User: The target is a transcriptional regulator of the HxlR family from the bacterium Reinekea, and the chain shown may be one domain of it. The binder is an antibody Fv, a VH paired with a VL. Here are the sequences. What does the site look like?

Target: MKKHKDYDCNLGCMVENTLEIIRGKWKGIVLTLLFDKCYRFNELQRQMPGVTQRILTKQLRELEQAGLVVREVLSLKPFAVCYSLTDLGRTLKPVMHCLKQWSLDHGHEVYALETVQD

Starting design: VH: QVQLVQSGGEVKKPGASVKVSCKASGYTNNNTDLSWVRQAPGQGLEWMGWILLADGDTNYEQKFQGRVTMTTDTSTGTAYMELRSLTSDDTAVYYCARPGDDDSGVEQIGLFGVWGQGTTVTVSS VL: DIQLTQSPDSLAVSLGERATINCKSSQSLSLNRSVFNELAWYQQKPGQPPKLLIYWAMILESGVPDRFSGSGSGTDFTLTISSLQAEDVAVYYCQQYLDFPYTFGGGTKVDIK

Reply: HxlR proteins are DNA-binding regulators, and this site is rich in positive charge. Target residues R40, R46, R54, R61 and R71 lie among greasier ones: F41 on a helix, V73, V81 and Y83 on strands, and F79 in a loop. Polar Q45, Q53 and T57 sit on the helices too. In the starting model, VH D33 forms a salt bridge with R54, VH E107 and VL E38 each bridge R61 and R71, and VL W56 packs against R71, F79 and V81. Residues are counted straight along each chain, not by an antibody scheme. Everything here, structures and binding outcomes alike, is computed from models; no experiment has tested it.

User: The first step makes four VH edits: N31G and D33S in CDR-H1, D103I and G105S in CDR-H3. Is this variant a weaker or stronger partner for the target?

Reply: Weaker, it appears, so the starting design remains the working design. There, N31 pairs backbone to backbone with Q53, D33 bridges R54, D103 hydrogen-bonds to N42 and, through its backbone, to R40, and G105 pairs by backbone with F41. The variant has no reliable modelled pose, so its new contacts are unknown. Removing two acids from an arginine-rich site may contribute, but the four edits can't be separated.

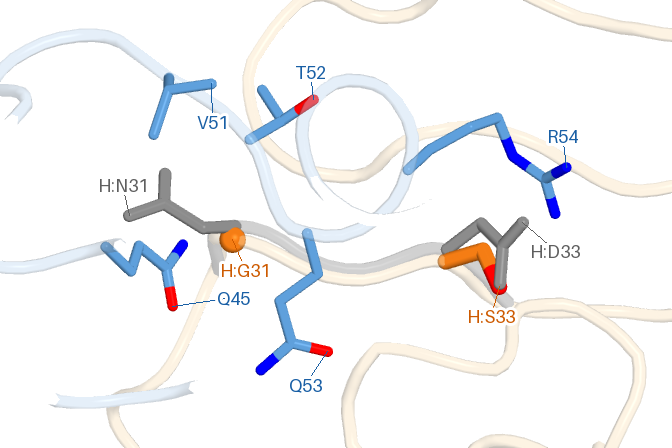
VH N31G and D33S laid onto the earlier design's pose, near target residues Q45, V51, T52, Q53 and R54 (old side chains gray, new ones orange, target residues blue). In every panel, a dashed line is a polar contact in that particular model; the text counts only contacts that most of the models share.

User: Next, VH N31T in CDR-H1 and VH D102P in CDR-H3. After these edits, how well does the binder bind?

Reply: Probably better than before, and both edits join the working design. T31 keeps the backbone pairing with Q53 and adds a hydrogen bond to Q45. D102 only grazed N42; P102 packs against F41 and Q53, and its backbone hydrogen-bonds to N42. Neighbouring VH T32 loses its hydrogen bond to Q53. A nonpolar proline plausibly suits F41 better than a charged aspartate, though the pair was modelled together and neither edit earns sole credit.

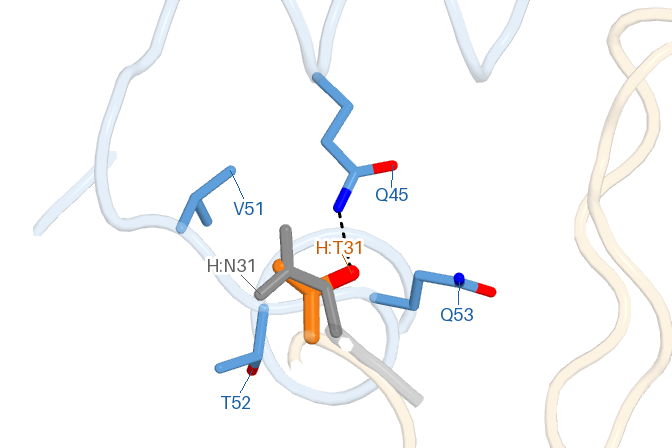
VH N31T near target residues Q45, V51, T52 and Q53.

User: Now a single VL edit in CDR-L2, W56S. Is the variant a stronger binder?

Reply: No, it's predicted to be a weaker one, and W56 stays. The tryptophan packs on R71, F79 and V81, while S56 finds no stable partner on the target. Some neighbours gain contacts, including VH V106 on V81 and VL F36 on F79, but not enough to compensate. The likely reason is that a small polar serine can't replace a broad aromatic surface.

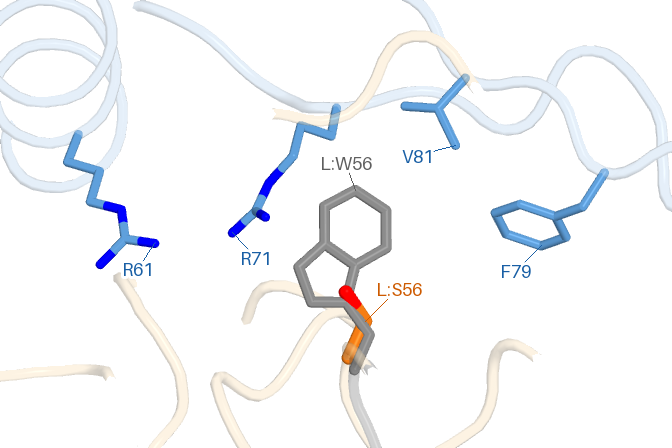
VL W56S near target residues R61, R71, F79 and V81.

User: The next step combines VH T31V and I109T with VL R33K and S34T. Do these edits damage binding to the target?

Reply: They do; predicted binding suffers badly, and none is kept. In the working design T31 hydrogen-bonds to Q45, and I109 in CDR-H3 packs on Q53, R54 and T57. In CDR-L1, R33 has no lasting contact and S34 only brushes R71. The variant's pose is too uncertain to read. Valine can't make the side-chain hydrogen bond that threonine offers Q45, which may matter, but the blame can't be divided among four edits.

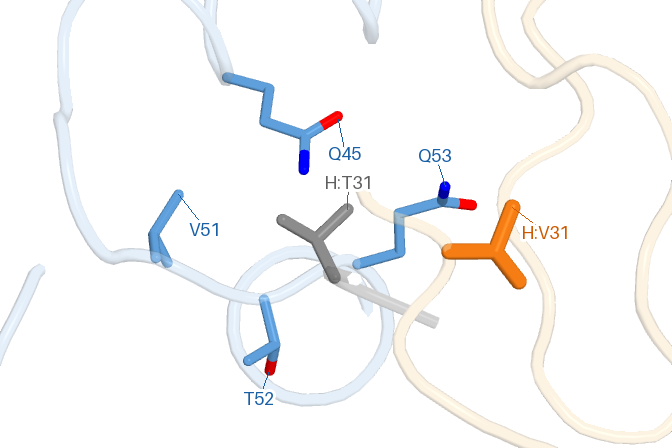
VH T31V laid onto the earlier design's pose, near target residues Q45, V51, T52 and Q53.

User: What is the expected binding outcome of VH D33R, on its own?

Reply: Probably much diminished binding, so D33 stays. The aspartate forms a salt bridge with the target's R54. Arginine reverses the charge, and two positive side chains would be expected to repel each other. The variant yields no dependable pose to confirm that, but here the edit stands alone, so the loss belongs to it.

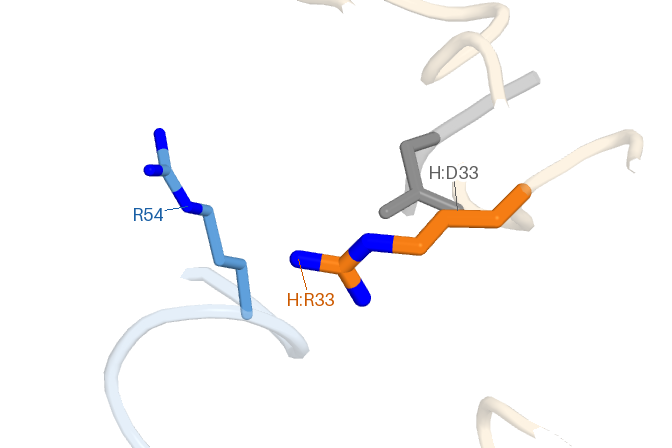
VH D33R near target residue R54.

User: Does VH G105D, in CDR-H3, strengthen how the binder holds onto the target?

Reply: Yes, it is predicted to strengthen binding, and D105 enters the working design. The backbone pairing with F41 survives, and the new side chain packs on R40 and forms a salt bridge with it. T32 regains its hydrogen bond to Q53, while V106 loses its packing on F79. The simplest inference is that a negative charge is welcome beside R40, where glycine offered no side chain.

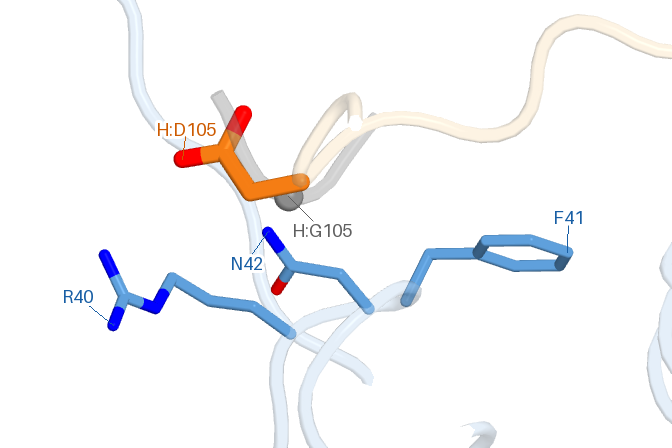
VH G105D near target residues R40, F41 and N42.

User: Take VL Y97K, in CDR-L3. Is that variant a weaker or stronger partner?

Reply: Apparently neither, and the working design keeps Y97. Both residues hydrogen-bond to R61 through the backbone, which a side-chain swap can leave intact. The lysine does bring a like charge close to R61, yet no clear predicted cost follows.

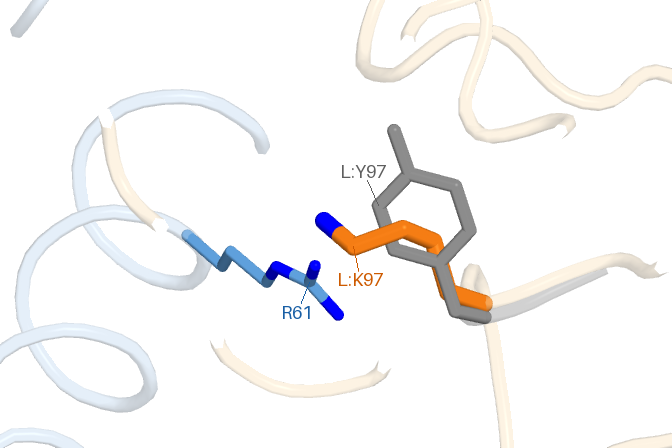
VL Y97K near target residue R61.

User: Next come VH P102D, V106D and E107D together with VL F36L. How well does the binder bind after that?

Reply: Probably less well than before, so all four are dropped. D102 keeps the backbone hydrogen bond to Q53, and D106 gains a salt bridge with R40 where V106 only skimmed F41. But E107 had packed on F41 and T57 and bridged R61; D107 here retains only F41. L36 still packs on R71, F79 and V81, though other VL contacts with E64, Q65 and R71 disappear. Losing the R61 bridge may hurt, but this step can't show which edit is responsible.

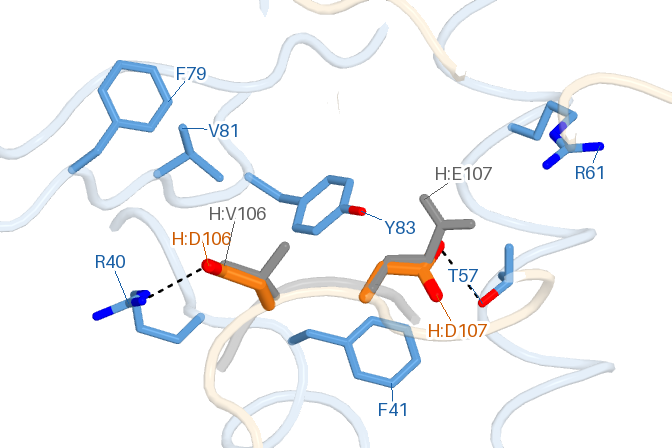
VH E107D and V106D near target residues R40, F41, T57, R61, F79, V81 and Y83.

User: What about VH E107D alone? Is it a stronger binder?

Reply: Yes, stronger by prediction, and D107 is carried forward. On its own, the shorter acid keeps E107's packing on F41 and T57 and its salt bridge with R61, and adds a hydrogen bond to T57. Nearby, D103 gains a salt bridge with R46. Keeping the negative charge opposite R61 plausibly explains why the swap is tolerated, and the added polar contacts may explain the gain. The previous loss therefore probably needed the other edits.

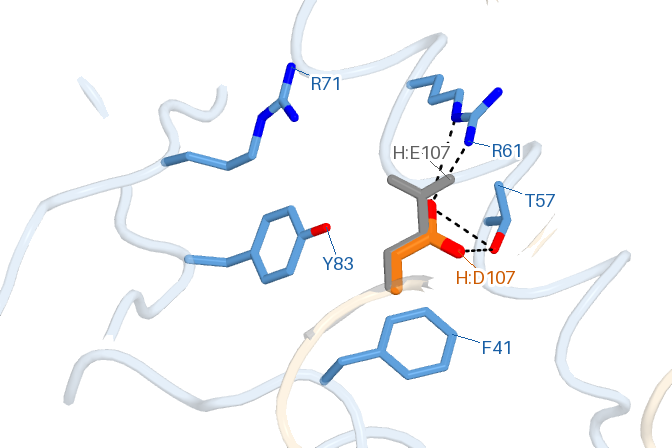
VH E107D near target residues F41, T57, R61, R71 and Y83.

User: Does VL R33P, in CDR-L1, damage binding?

Reply: It does; predicted binding suffers, and R33 stays. R33 has no stable target contact and P33 merely grazes E64, so the local change explains little. The losses lie elsewhere: D103 gives up R46, and D107 gives up T57, though D107 gains a hydrogen bond to Y83 and VL E38 a salt bridge with R61. The contacts don't show how the edit causes this.

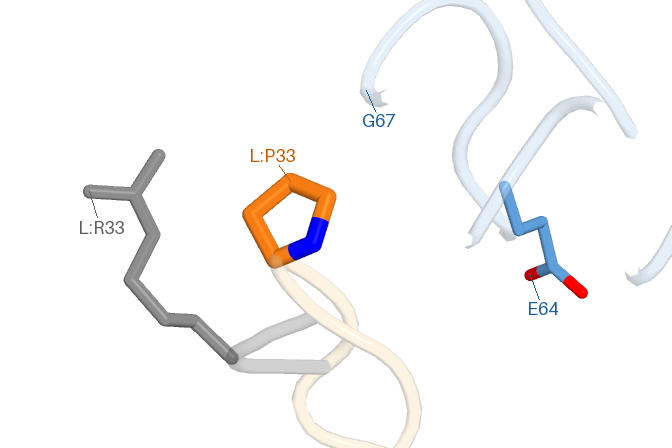
VL R33P near target residues E64 and G67.

User: What is the expected outcome of VH G110L, in CDR-H3?

Reply: Probably far weaker binding, so G110 remains. Glycine makes no steady contact, and the leucine just brushes R54. Meanwhile D105 loses its backbone pairing with F41, and D107 no longer packs on F41 or T57. New VL contacts with R61 don't make up for it. The added bulk may disturb the loop that carries those two aspartates.

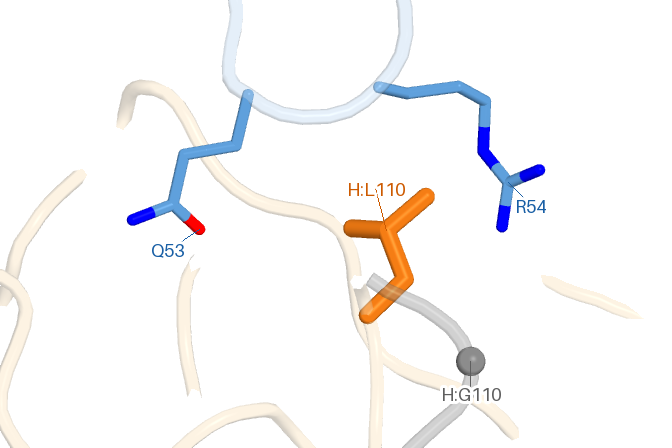
VH G110L near target residues Q53 and R54.

User: Does pairing VH D33V with VL F36Y strengthen the hold on the target?

Reply: No, binding is predicted to get much weaker, and both are rejected. D33 bridges R54, and F36 in CDR-L1 packs on R71, V73, F79 and V81. Valine has no charge to offer R54, a likely part of the problem. With no trustworthy pose, the tyrosine's share is unknown.

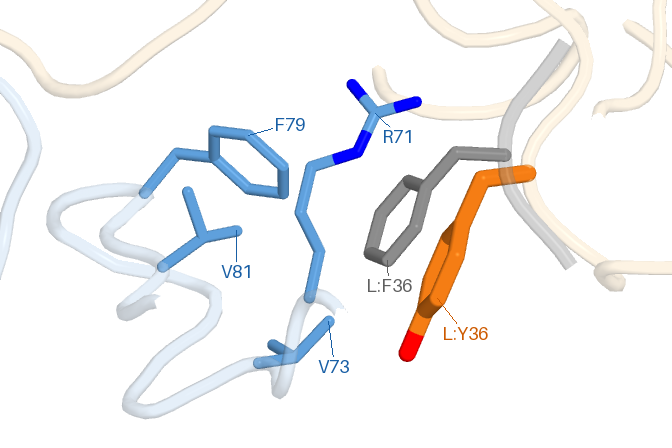
VL F36Y near target residues R71, V73, F79 and V81.

User: The next step joins VH L52G and L111R with VL R33P and I59P. Weaker or stronger?

Reply: Stronger, it appears, and all four enter the working design. G52 gives up L52's packing on T52, and R111, like L111, has no steady contact. P33 now packs on Q65, and P59 keeps I59's packing on F79. Elsewhere D33 adds packing on R54, D107 reaches Y83 but loses its hydrogen bond to T57, and E38 bridges R61. R33P looked harmful alone, so its effect seems to depend on its surroundings; which companion matters is unresolved.

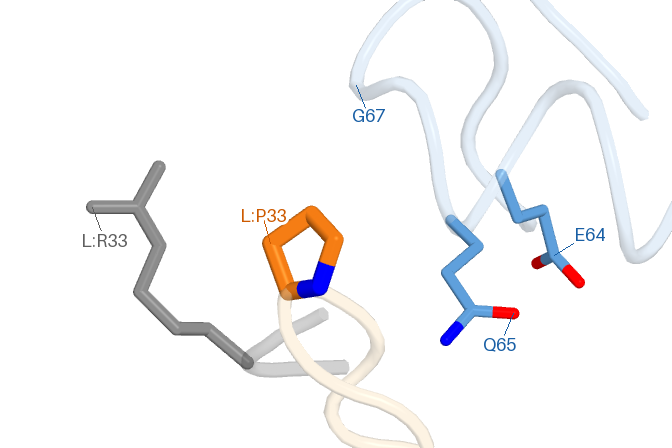
VL R33P near target residues E64, Q65 and G67.

User: Now VH D33E with VL L31R, N32S and Y102D. How well does this version bind?

Reply: Probably less well than before, so the working design is unchanged. E33 still packs on R54 but loses the salt bridge. R31 packs on R61, yet places a like charge near both R61 and R71, and E38 loses its bridge to R61. S32, like N32, makes only glancing contact, and D102 loses the slight touch Y102 had on R54. Repulsion around R31 is a reasonable suspect, not an isolated cause.

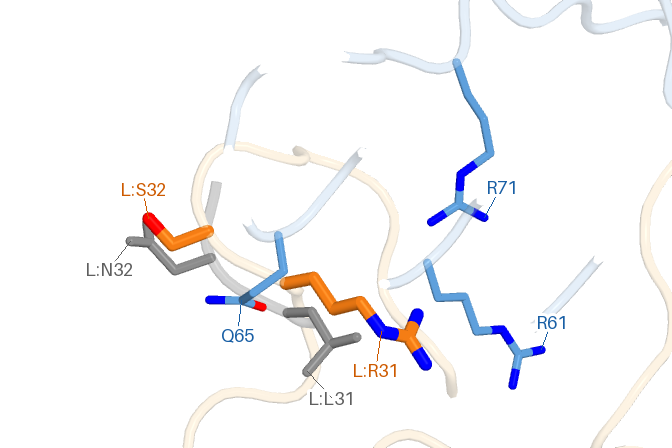
VL L31R and N32S near target residues R61, Q65 and R71.

User: Next, four VH edits: D33Q, D105F, D107R and I109Y. Is the variant a stronger binder?

Reply: No, it's predicted to be a far weaker one, and nothing is kept. The three aspartates bridge R54, R40 and R61 respectively, while I109 packs on Q53, R54 and T57. The variant's pose can't be trusted, but removing three negative charges, and making one positive, is a plausible reason for the fall. The edits' separate shares are unknown.

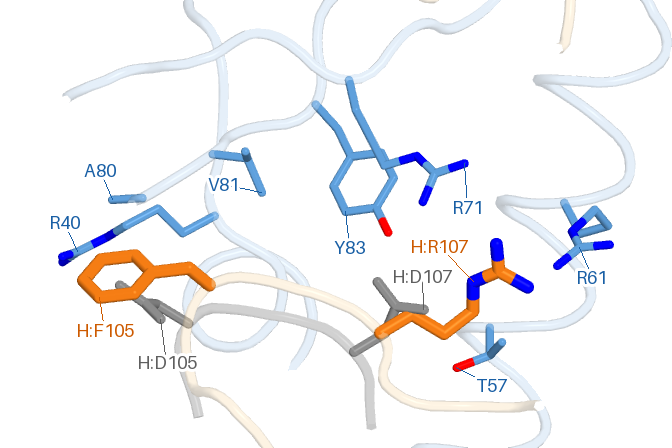
VH D107R and D105F near target residues R40, T57, R61, R71, A80, V81 and Y83.

User: Does VL P33V damage binding?

Reply: It doesn't; predicted binding is about stable, and the working design keeps P33. V33 loses the proline's packing on Q65, but neighbouring N32 packs there instead and F36 adds V73. Those gains may offset the loss.

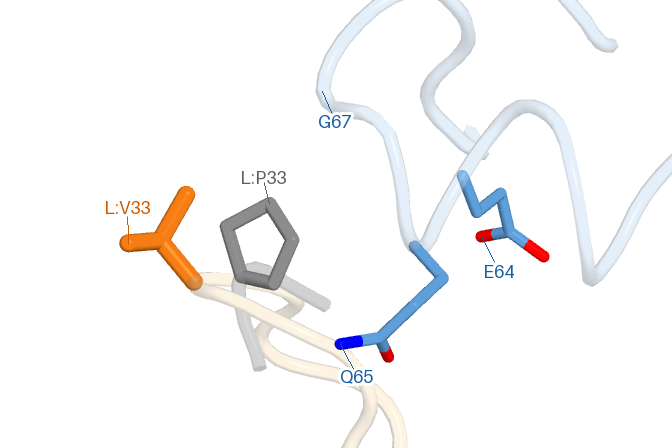
VL P33V near target residues E64, Q65 and G67.

User: And the expected outcome of VL L31M?

Reply: Probably unchanged binding, so L31 stays. Leucine barely meets R61 and Q65, whereas methionine packs on Q65. Both are uncharged and nonpolar, which may be why the swap matters little.

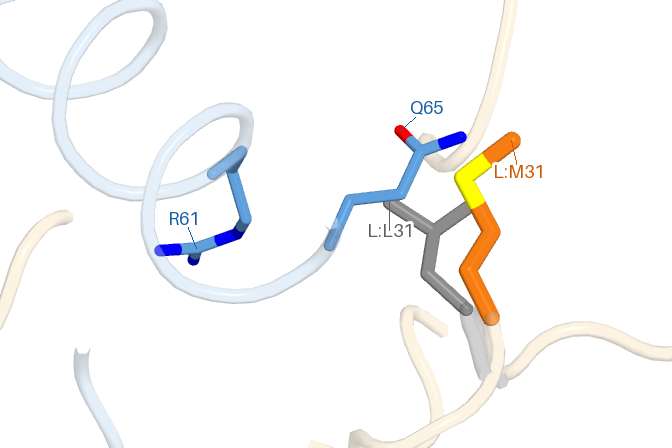
VL L31M near target residues R61 and Q65.

User: Where does that leave the working design?

Reply: The best design overall is the one from the step that joined L52G, L111R, R33P and I59P. Against the start it carries VH N31T, L52G, D102P, G105D, E107D and L111R, plus VL R33P and I59P. It is predicted to bind far more strongly than the start, with a confidently modelled interface.

Final design: VH: QVQLVQSGGEVKKPGASVKVSCKASGYTNNTTDLSWVRQAPGQGLEWMGWIGLADGDTNYEQKFQGRVTMTTDTSTGTAYMELRSLTSDDTAVYYCARPGDPDSDVDQIGRFGVWGQGTTVTVSS VL: DIQLTQSPDSLAVSLGERATINCKSSQSLSLNPSVFNELAWYQQKPGQPPKLLIYWAMPLESGVPDRFSGSGSGTDFTLTISSLQAEDVAVYYCQQYLDFPYTFGGGTKVDIK

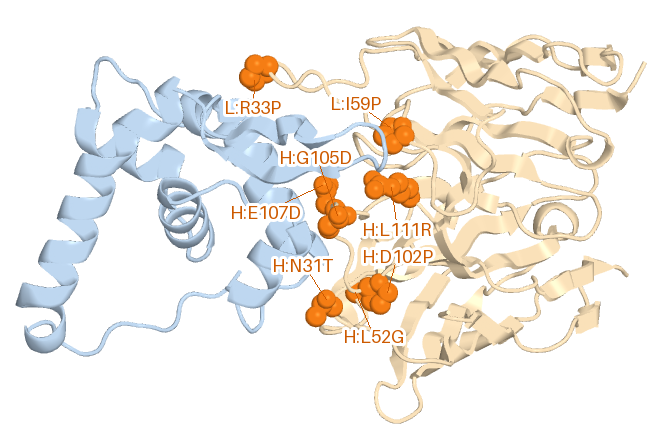
The whole final complex, with the target pale blue, the binder pale orange and the side chains that differ from the start shown as orange spheres.

User: So what does this target want from a binder?

Reply: The predictions favor short acids in VH facing the target's arginines: D33 for R54, D105 for R40 and D107 for R61. G105D and E107D each helped alone, and D33R alone was very costly. Other replacements at 33 also fell, though always in company. D103 adds a bridge to R46, and VL E38, never varied, reaches R61 and R71.

Around those charges, the site favors nonpolar surface. VL W56 should stay large and aromatic, as serine there lost binding by itself. VL F36 and VH I109 pack well, and their replacements fared worse, but only in combinations. VH T31 and P102 contact the helices usefully, though their gains arrived together. VH G110 should stay small.

VL 31 accepts leucine or methionine, and VL 33 accepts proline or valine in the final setting, though proline did poorly in an earlier one. Avoid putting positive charge against the arginines, above all at VH 33; Y97K shows that the penalty isn't universal. Where edits moved together, these remain leads to test one at a time.